Student: The target is an alpha/beta hydrolase from Bacillota, possibly a single domain of it.

Target sequence: MSTATVRKERLEFKSGGTACVGYLYGKSTEIPKPCIIMGAGFGGTQDTPSMVAVATAFAQAGFHAFTFDYRNLGESEGEIRQLVSVSDQQEDFMQAIRYIKKHPAVDETRLGL

Starting nanobody: QVQLQESGGGLVQAGGSLRLSCAASGTISDNYFMGWYRQAPGKERELVAGIFSGFGTGYADSVKGRFTISRDNAKNTVYLQMNSLKPEDTAVYYCAVIITEDIFGGIYRSYWGQGTQVTVSS

The predicted pose of the binder on its target:
Amino acid sequence: MSTATVRKERLEFKSGGTACVGYLYGKSTEIPKPCIIMGAGFGGTQDTPSMVAVATAFAQAGFHAFTFDYRNLGESEGEIRQLVSVSDQQEDFMQAIRYIKKHPAVDETRLGL
Amino acid sequence: QVQLQESGGGLVQAGGSLRLSCAASGTISDNYFMGWYRQAPGKERELVAGIFSGFGTGYADSVKGRFTISRDNAKNTVYLQMNSLKPEDTAVYYCAVIITEDIFGGIYRSYWGQGTQVTVSS
């Protein structure tokens, strides 16, 4: 049986009382695999083409990639849309890491940033 | 800025071998990916093989066991050894490098070669 299709799983995690949304890219595997974790860039509500390209490349090779929107951006919650706070975004990134390392498909000992 | 120079494509009979080369210029010490994609007529561009920083090498299922990616750090060059070639491997092969300039800000840049044609006749 061949596994051909990259899948995206929509996931939510909490950061500072805010629900943040991300996507776990990968193929089905029997064992946990390494995962790269990527925050969506400044000022955008959509992933950049290069970010999507990285996530897709990792998934096509049998690894995982977790992309997410910082609070106030994209699909993530936040009262003041498109507000960028460095300290809030640092917290969101840290919470994304803590969240995704618990995912059963992810090898918690091999995370990349 | 990174520039990529590809070589090694061509026409080969089924069962044969080719070796593709991709020489990179510029600074690539922070790359996340260096490797090869391919695109056949009427199909989407797909990953073939790559060197994933910190994770090792990875291969598309369709080429595992037949293709081998390697890197010569002194020459800043990536090679794709393609053995046991099949007609379905016919495609334009693209070298790609993807680097991050700011992990926190999600700033990634991709660099692509012009592509080299690989044609596998039956």

Tutor: Every structure and binding effect discussed here is computed, not measured.

Student: Numbering sequentially along each chain, would mutating the binder's phenylalanine 55 to aspartate give me a better binder?

Tutor: No, a worse one is predicted. Phe55, in CDR2, lies against the target's Pro34, Cys35, Ile36, Phe58, Phe63 and Gly112. The mutant has no reliable pose, probably because a small, charged side chain suits this greasy patch poorly.

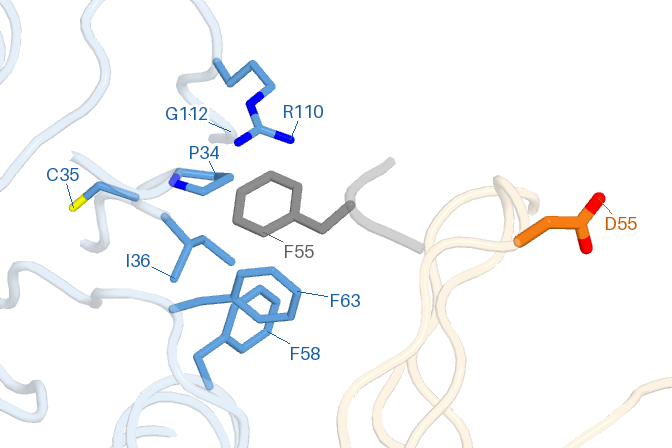
Phenylalanine 55 (gray) to aspartate (orange), overlaid on the earlier pose, with target Ile36, Phe58 and Phe63 in blue. Dashes in these pictures mark polar contacts in a single prediction; the description keeps to bonds found in a majority of the models.

Student: Does the phenylalanine 55 to methionine mutant gain or lose affinity?

Tutor: It loses predicted affinity, and its placement is uncertain. Methionine is hydrophobic but flexible, so the patch may need the flat ring as well.

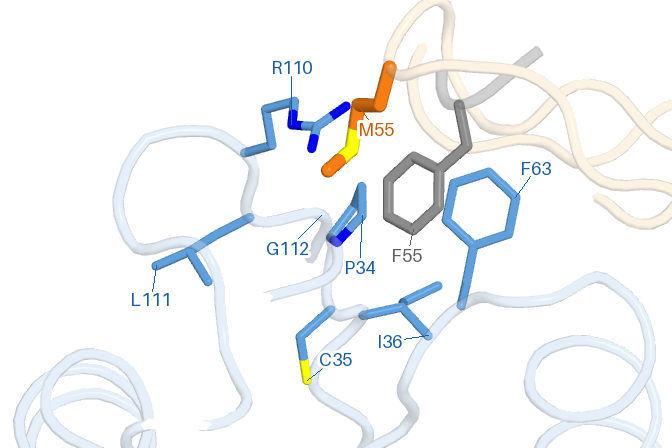
Phenylalanine 55 to methionine, near target Pro34, Ile36 and Phe63.

Student: Is phenylalanine 52 to serine a gain or a loss?

Tutor: A predicted loss. Phe52, also in CDR2, covers the target's Ala57, Phe58, Ala61 and Phe63. No dependable pose emerges with serine, which is presumably too small and polar to cover them.

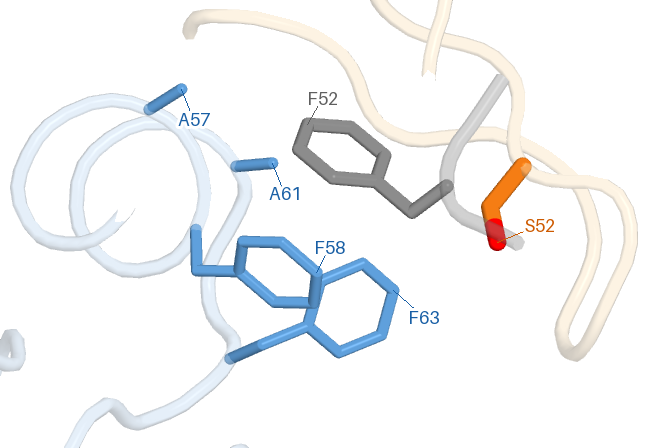
Phenylalanine 52 to serine, overlaid on the earlier pose beside target Ala57, Phe58, Ala61 and Phe63.

Student: Does phenylalanine 33 to tryptophan improve binding?

Tutor: No, modelled binding gets worse, and the pose is uncertain. Phe33, in CDR1, has no consistent target contact, so lost contacts don't explain this.

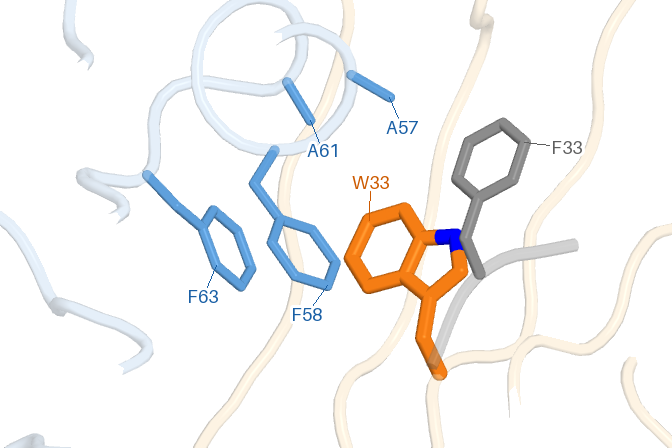
Phenylalanine 33 to tryptophan, with target Ala57, Phe58, Ala61 and Phe63.

Student: With tyrosine 32 to tryptophan, is binding tightened or loosened?

Tutor: Loosened, in the prediction. Tyr32, in CDR1, touches the target's Ile36 and Leu113 and hydrogen-bonds to the Leu113 backbone. The mutant cannot be placed reliably; the larger ring may not fit.

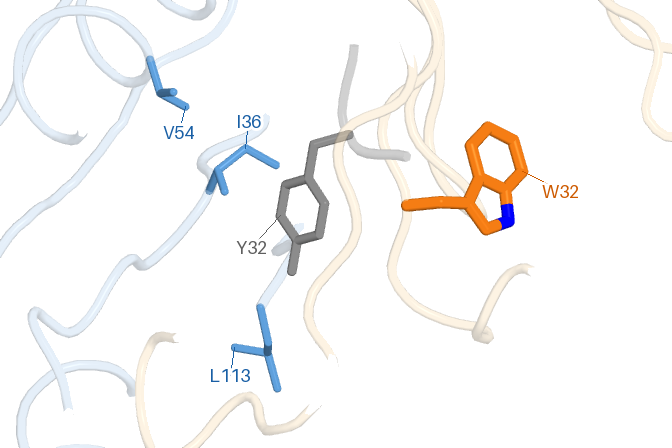
Tyrosine 32 to tryptophan, near target Ile36, Val54 and Leu113.

Student: How does phenylalanine 55 to tryptophan look?

Tutor: Poor; computed binding deteriorates, with no trustworthy pose. Tryptophan keeps aromatic character, so the target patch around Ile36 and Phe63 seems to select for phenylalanine's size and shape.

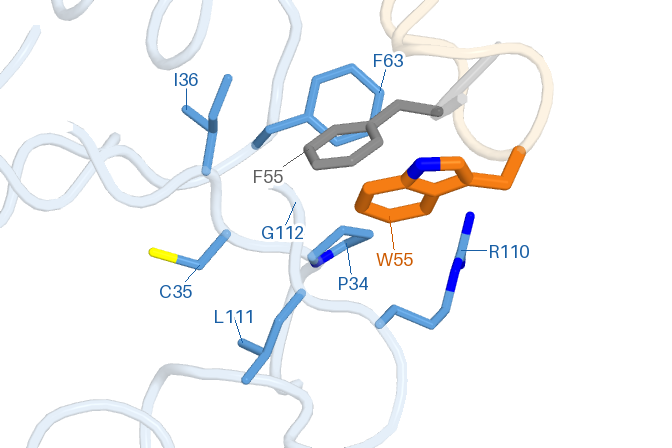
Phenylalanine 55 to tryptophan, near target Pro34, Ile36 and Phe63.

Student: Would tyrosine 32 to asparagine with tyrosine 108 to isoleucine give me a better binder?

Tutor: No, the prediction is a worse binder of uncertain pose. Besides the ring at 32, this removes CDR3's Tyr108 ring from the target's Met38, Met51 and Val54. Either change could be responsible.

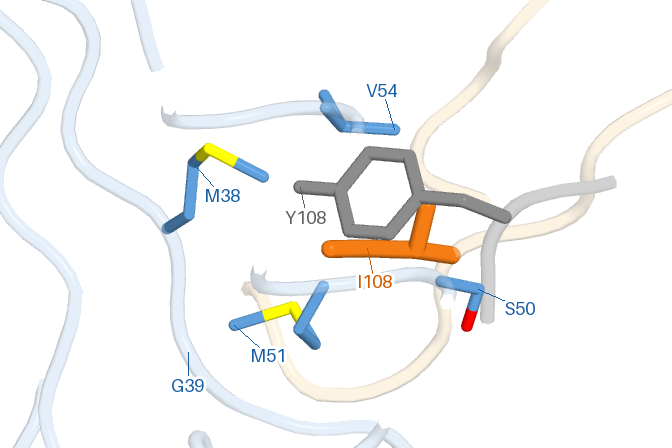
Tyrosine 108 to isoleucine, near target Met38, Met51 and Val54.

Student: Does phenylalanine 104 to methionine with glycine 105 to aspartate gain or lose affinity?

Tutor: It gains predicted affinity and becomes the working design. In CDR3, Phe104 touches the target's Gln90 and makes a backbone hydrogen bond to Tyr70. Met104 keeps both and also packs against Tyr70, Gln89 and Phe93, perhaps because it can bend to fit.

Gly105 only grazes the target loop from Gly39 to Phe42. Asp105 rests against Gly41 and Phe42, pairs backbone to backbone with Gly41, and hydrogen-bonds to the Phe42 backbone. New backbone hydrogen bonds also join binder Gly106 to target Gly39, and binder Phe55 to target Arg110. The two mutations arrive together, so neither gets sole credit.

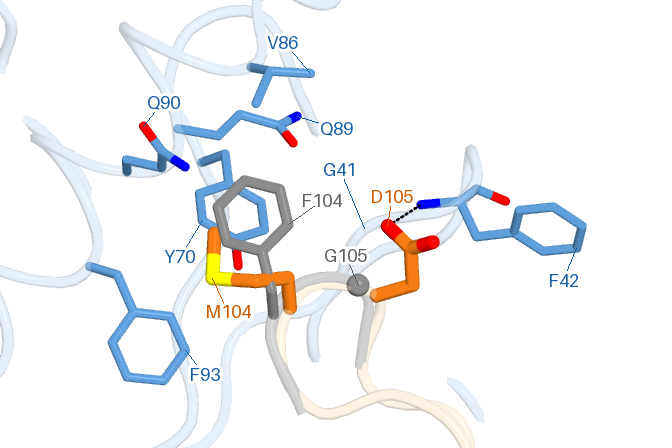
Phenylalanine 104 to methionine and glycine 105 to aspartate, with target Gly41, Phe42, Tyr70, Gln90 and Phe93.

Student: On that working design, is isoleucine 103 to leucine a gain or a loss?

Tutor: A wash, in the prediction, so isoleucine stays. Ile103, in CDR3, touches the target's Phe93 and Leu113, while leucine keeps only Leu113. Either hydrophobic shape seems acceptable.

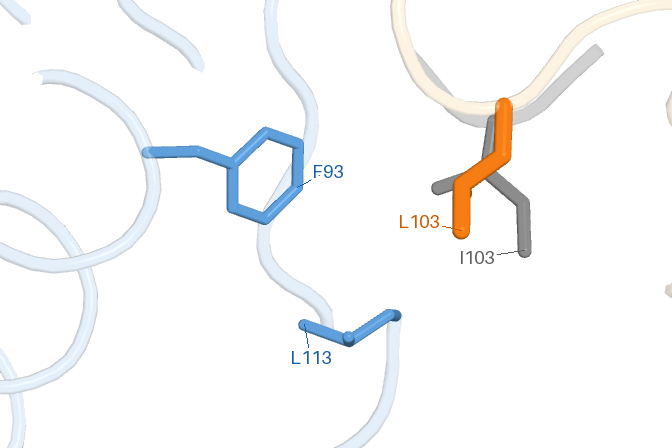
Isoleucine 103 to leucine, beside target Phe93 and Leu113.

Student: Does phenylalanine 52 to tyrosine improve binding?

Tutor: No, predicted binding is far worse, with no dependable pose. Just one hydroxyl is added, but among the target's Ala57, Phe58, Ala61 and Phe63 it may find neither room nor a hydrogen-bond partner.

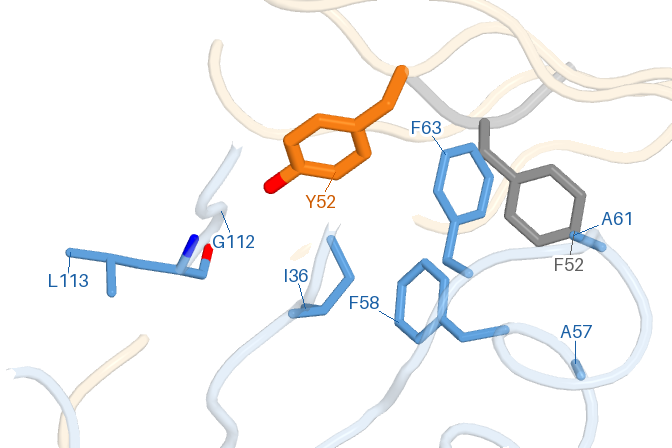
Phenylalanine 52 to tyrosine, with target Ala57, Phe58, Ala61 and Phe63.

Student: With glycine 56 to phenylalanine, is binding tightened or loosened?

Tutor: Greatly loosened, as modelled. Gly56, in CDR2, just brushes the target's Phe63. A ring might seem a natural partner, but the pose becomes uncertain, possibly through crowding.

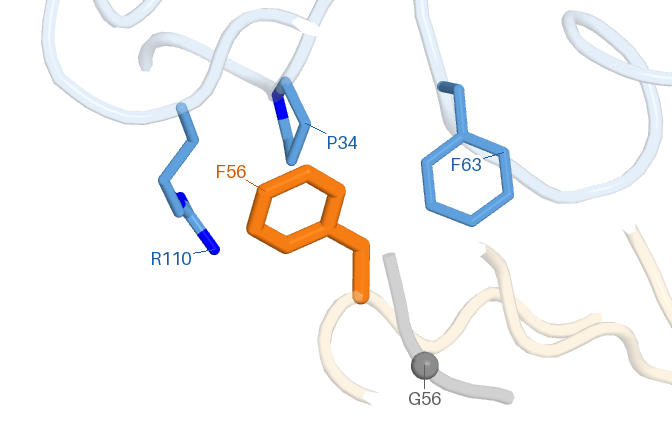
Glycine 56 to phenylalanine, near target Pro34, Phe63 and Arg110.

Student: How does glycine 56 to glutamate look?

Tutor: Very poor; predicted binding deteriorates sharply, again without a reliable pose. With aromatic and charged replacements both faring badly, the loop probably needs glycine's small size or backbone freedom.

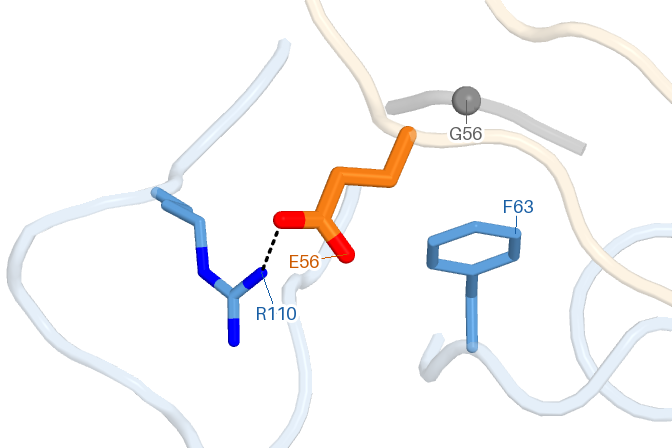
Glycine 56 to glutamate, near target Phe63 and Arg110.

Student: Would serine 110 to phenylalanine give me a better binder?

Tutor: Yes, a better one is predicted, and it becomes the working design. The binder's Ser110, in CDR3, has no lasting target contact. Phenylalanine reaches Ser50, Ala53 and Val54 on a target helix, where small side chains plausibly leave room for a ring. That seems to outweigh binder Asp105 losing its packing against target Gly41.

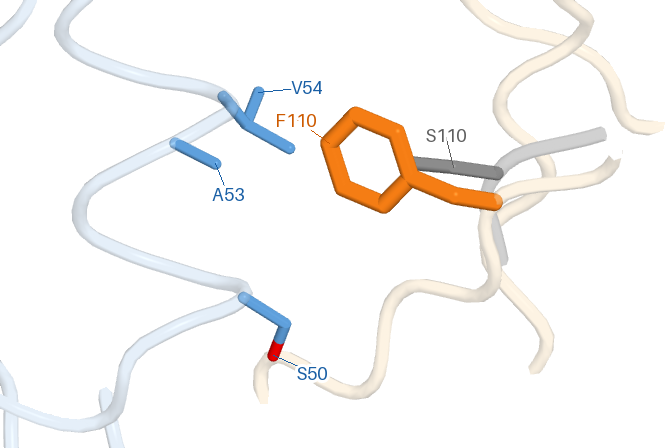
Serine 110 to phenylalanine, beside target Ser50, Ala53 and Val54.

Student: Does glycine 106 to aspartate with tyrosine 108 to valine gain or lose affinity?

Tutor: It loses much predicted affinity and cannot be placed with confidence. A side chain at 106 might disturb the backbone bond to target Gly39, while valine offers less surface to target Met38, Met51 and Val54. These effects can't be separated.

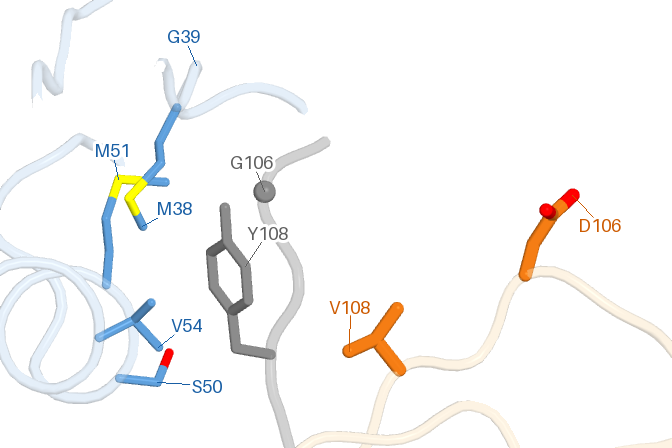
Glycine 106 to aspartate and tyrosine 108 to valine, overlaid on the earlier pose near target Met38, Gly39, Met51 and Val54.

Student: Is isoleucine 99 to valine a gain or a loss?

Tutor: Neither, by prediction, so isoleucine stays. Neither side chain at this CDR3 position steadily touches the target. Binder Asp105 regains its packing against target Gly41, to no evident benefit.

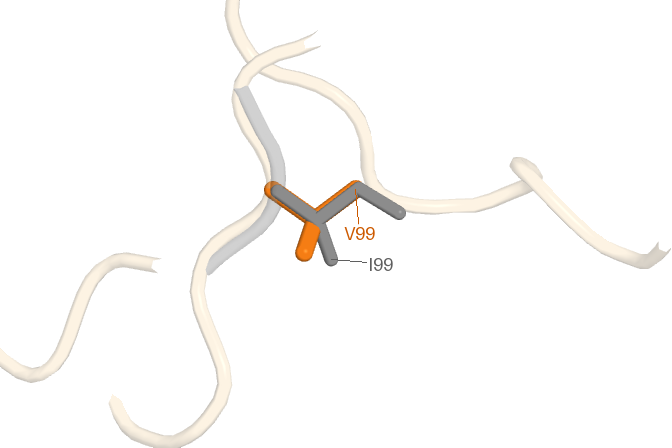
Isoleucine 99 to valine, with no target residue near enough to draw.

Student: Does tyrosine 32 to valine improve binding?

Tutor: Yes, modelled binding improves, and this becomes the working design. Valine gives up tyrosine's contacts with target Ile36 and Leu113, including the hydrogen bond, and touches target Phe58 instead. Elsewhere, binder Leu47 picks up target Ala57 and binder Asp105 packs against target Gly41, while binder Ile103 leaves target Leu113. A compact hydrophobic residue may let the surfaces settle together better, which would also fit the result with tryptophan.

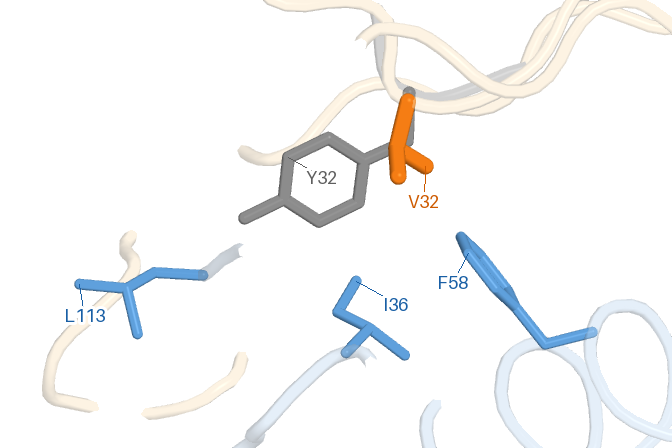
Tyrosine 32 to valine, with target Ile36, Phe58 and Leu113.

Student: With methionine 104 to glycine, is binding tightened or loosened?

Tutor: Greatly loosened, in the prediction. Glycine keeps the backbone bond to target Tyr70 and adds one to Gly41, but loses the packing against Tyr70, Gln89, Gln90 and Phe93. Binder Ile103 trades target Phe93 for Leu113, and binder Val32 and Asp105 lose their packing against target Phe58 and Gly41, respectively. Backbone bonds apparently cannot replace this side chain.

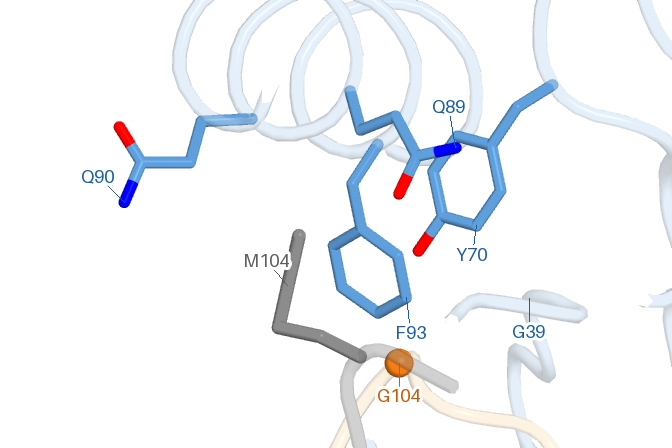
Methionine 104 to glycine, near target Tyr70, Gln89, Gln90 and Phe93.

Student: How does phenylalanine 52 to tyrosine with glycine 58 to leucine look?

Tutor: Very poor; computed binding falls sharply, and the pose is uncertain. The binder's Gly58, in CDR2, only skims target Ala61 and Phe63. Tyrosine 52 alone already carries a large predicted penalty, so leucine offers no rescue, though its own effect is unknown.

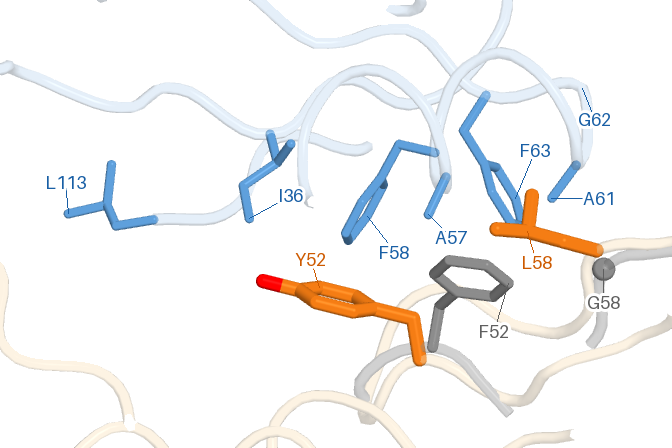
Phenylalanine 52 to tyrosine and glycine 58 to leucine, overlaid on the earlier pose near target Phe58, Ala61 and Phe63.

Student: Which design is best overall?

Tutor: The one carrying Val32, Met104, Asp105 and Phe110. It is predicted to bind far better than the start, with a confidently modelled interface.

Final sequence: QVQLQESGGGLVQAGGSLRLSCAASGTISDNVFMGWYRQAPGKERELVAGIFSGFGTGYADSVKGRFTISRDNAKNTVYLQMNSLKPEDTAVYYCAVIITEDIMDGIYRFYWGQGTQVTVSS

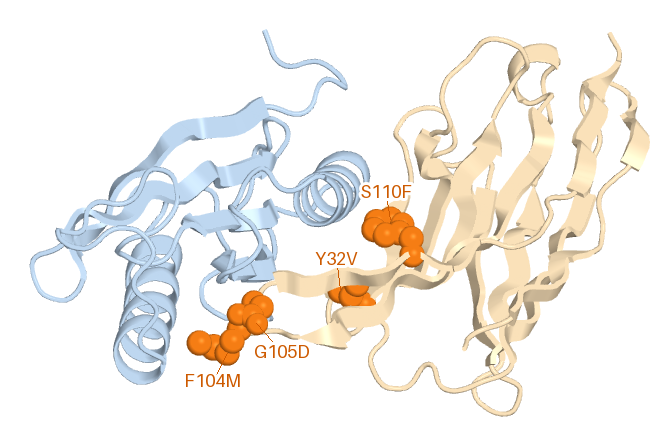
The final complex, with the target pale blue, the binder pale orange and the changed side chains as orange spheres.

Student: What does this target want from a binder?

Tutor: The predictions favor well-fitted hydrophobic side chains. In CDR2, that means phenylalanines at 52 and 55, around the target's Phe58 and Phe63, and in CDR1 a compact valine at 32. In CDR3, they favor methionine at 104 against target Tyr70 and Phe93, together with Asp105 and Gly106, whose backbones bond to target Gly41 and Gly39. Phenylalanine at 110 joins binder Tyr108 and Ile98 around target Val54, and either isoleucine or leucine serves at 103.

The framework also takes part, though no mutant tests it: binder Leu47 meets target Ala57, Gln60 and Ala61, and binder Asp61 forms a salt bridge with target Lys27.

The predictions disfavor polar groups at 52, every replacement tried at 55 and 56, tryptophan at 32 or 33, and removing the side chain at 104. They also lean against shrinking Tyr108, although that evidence comes only from double mutants.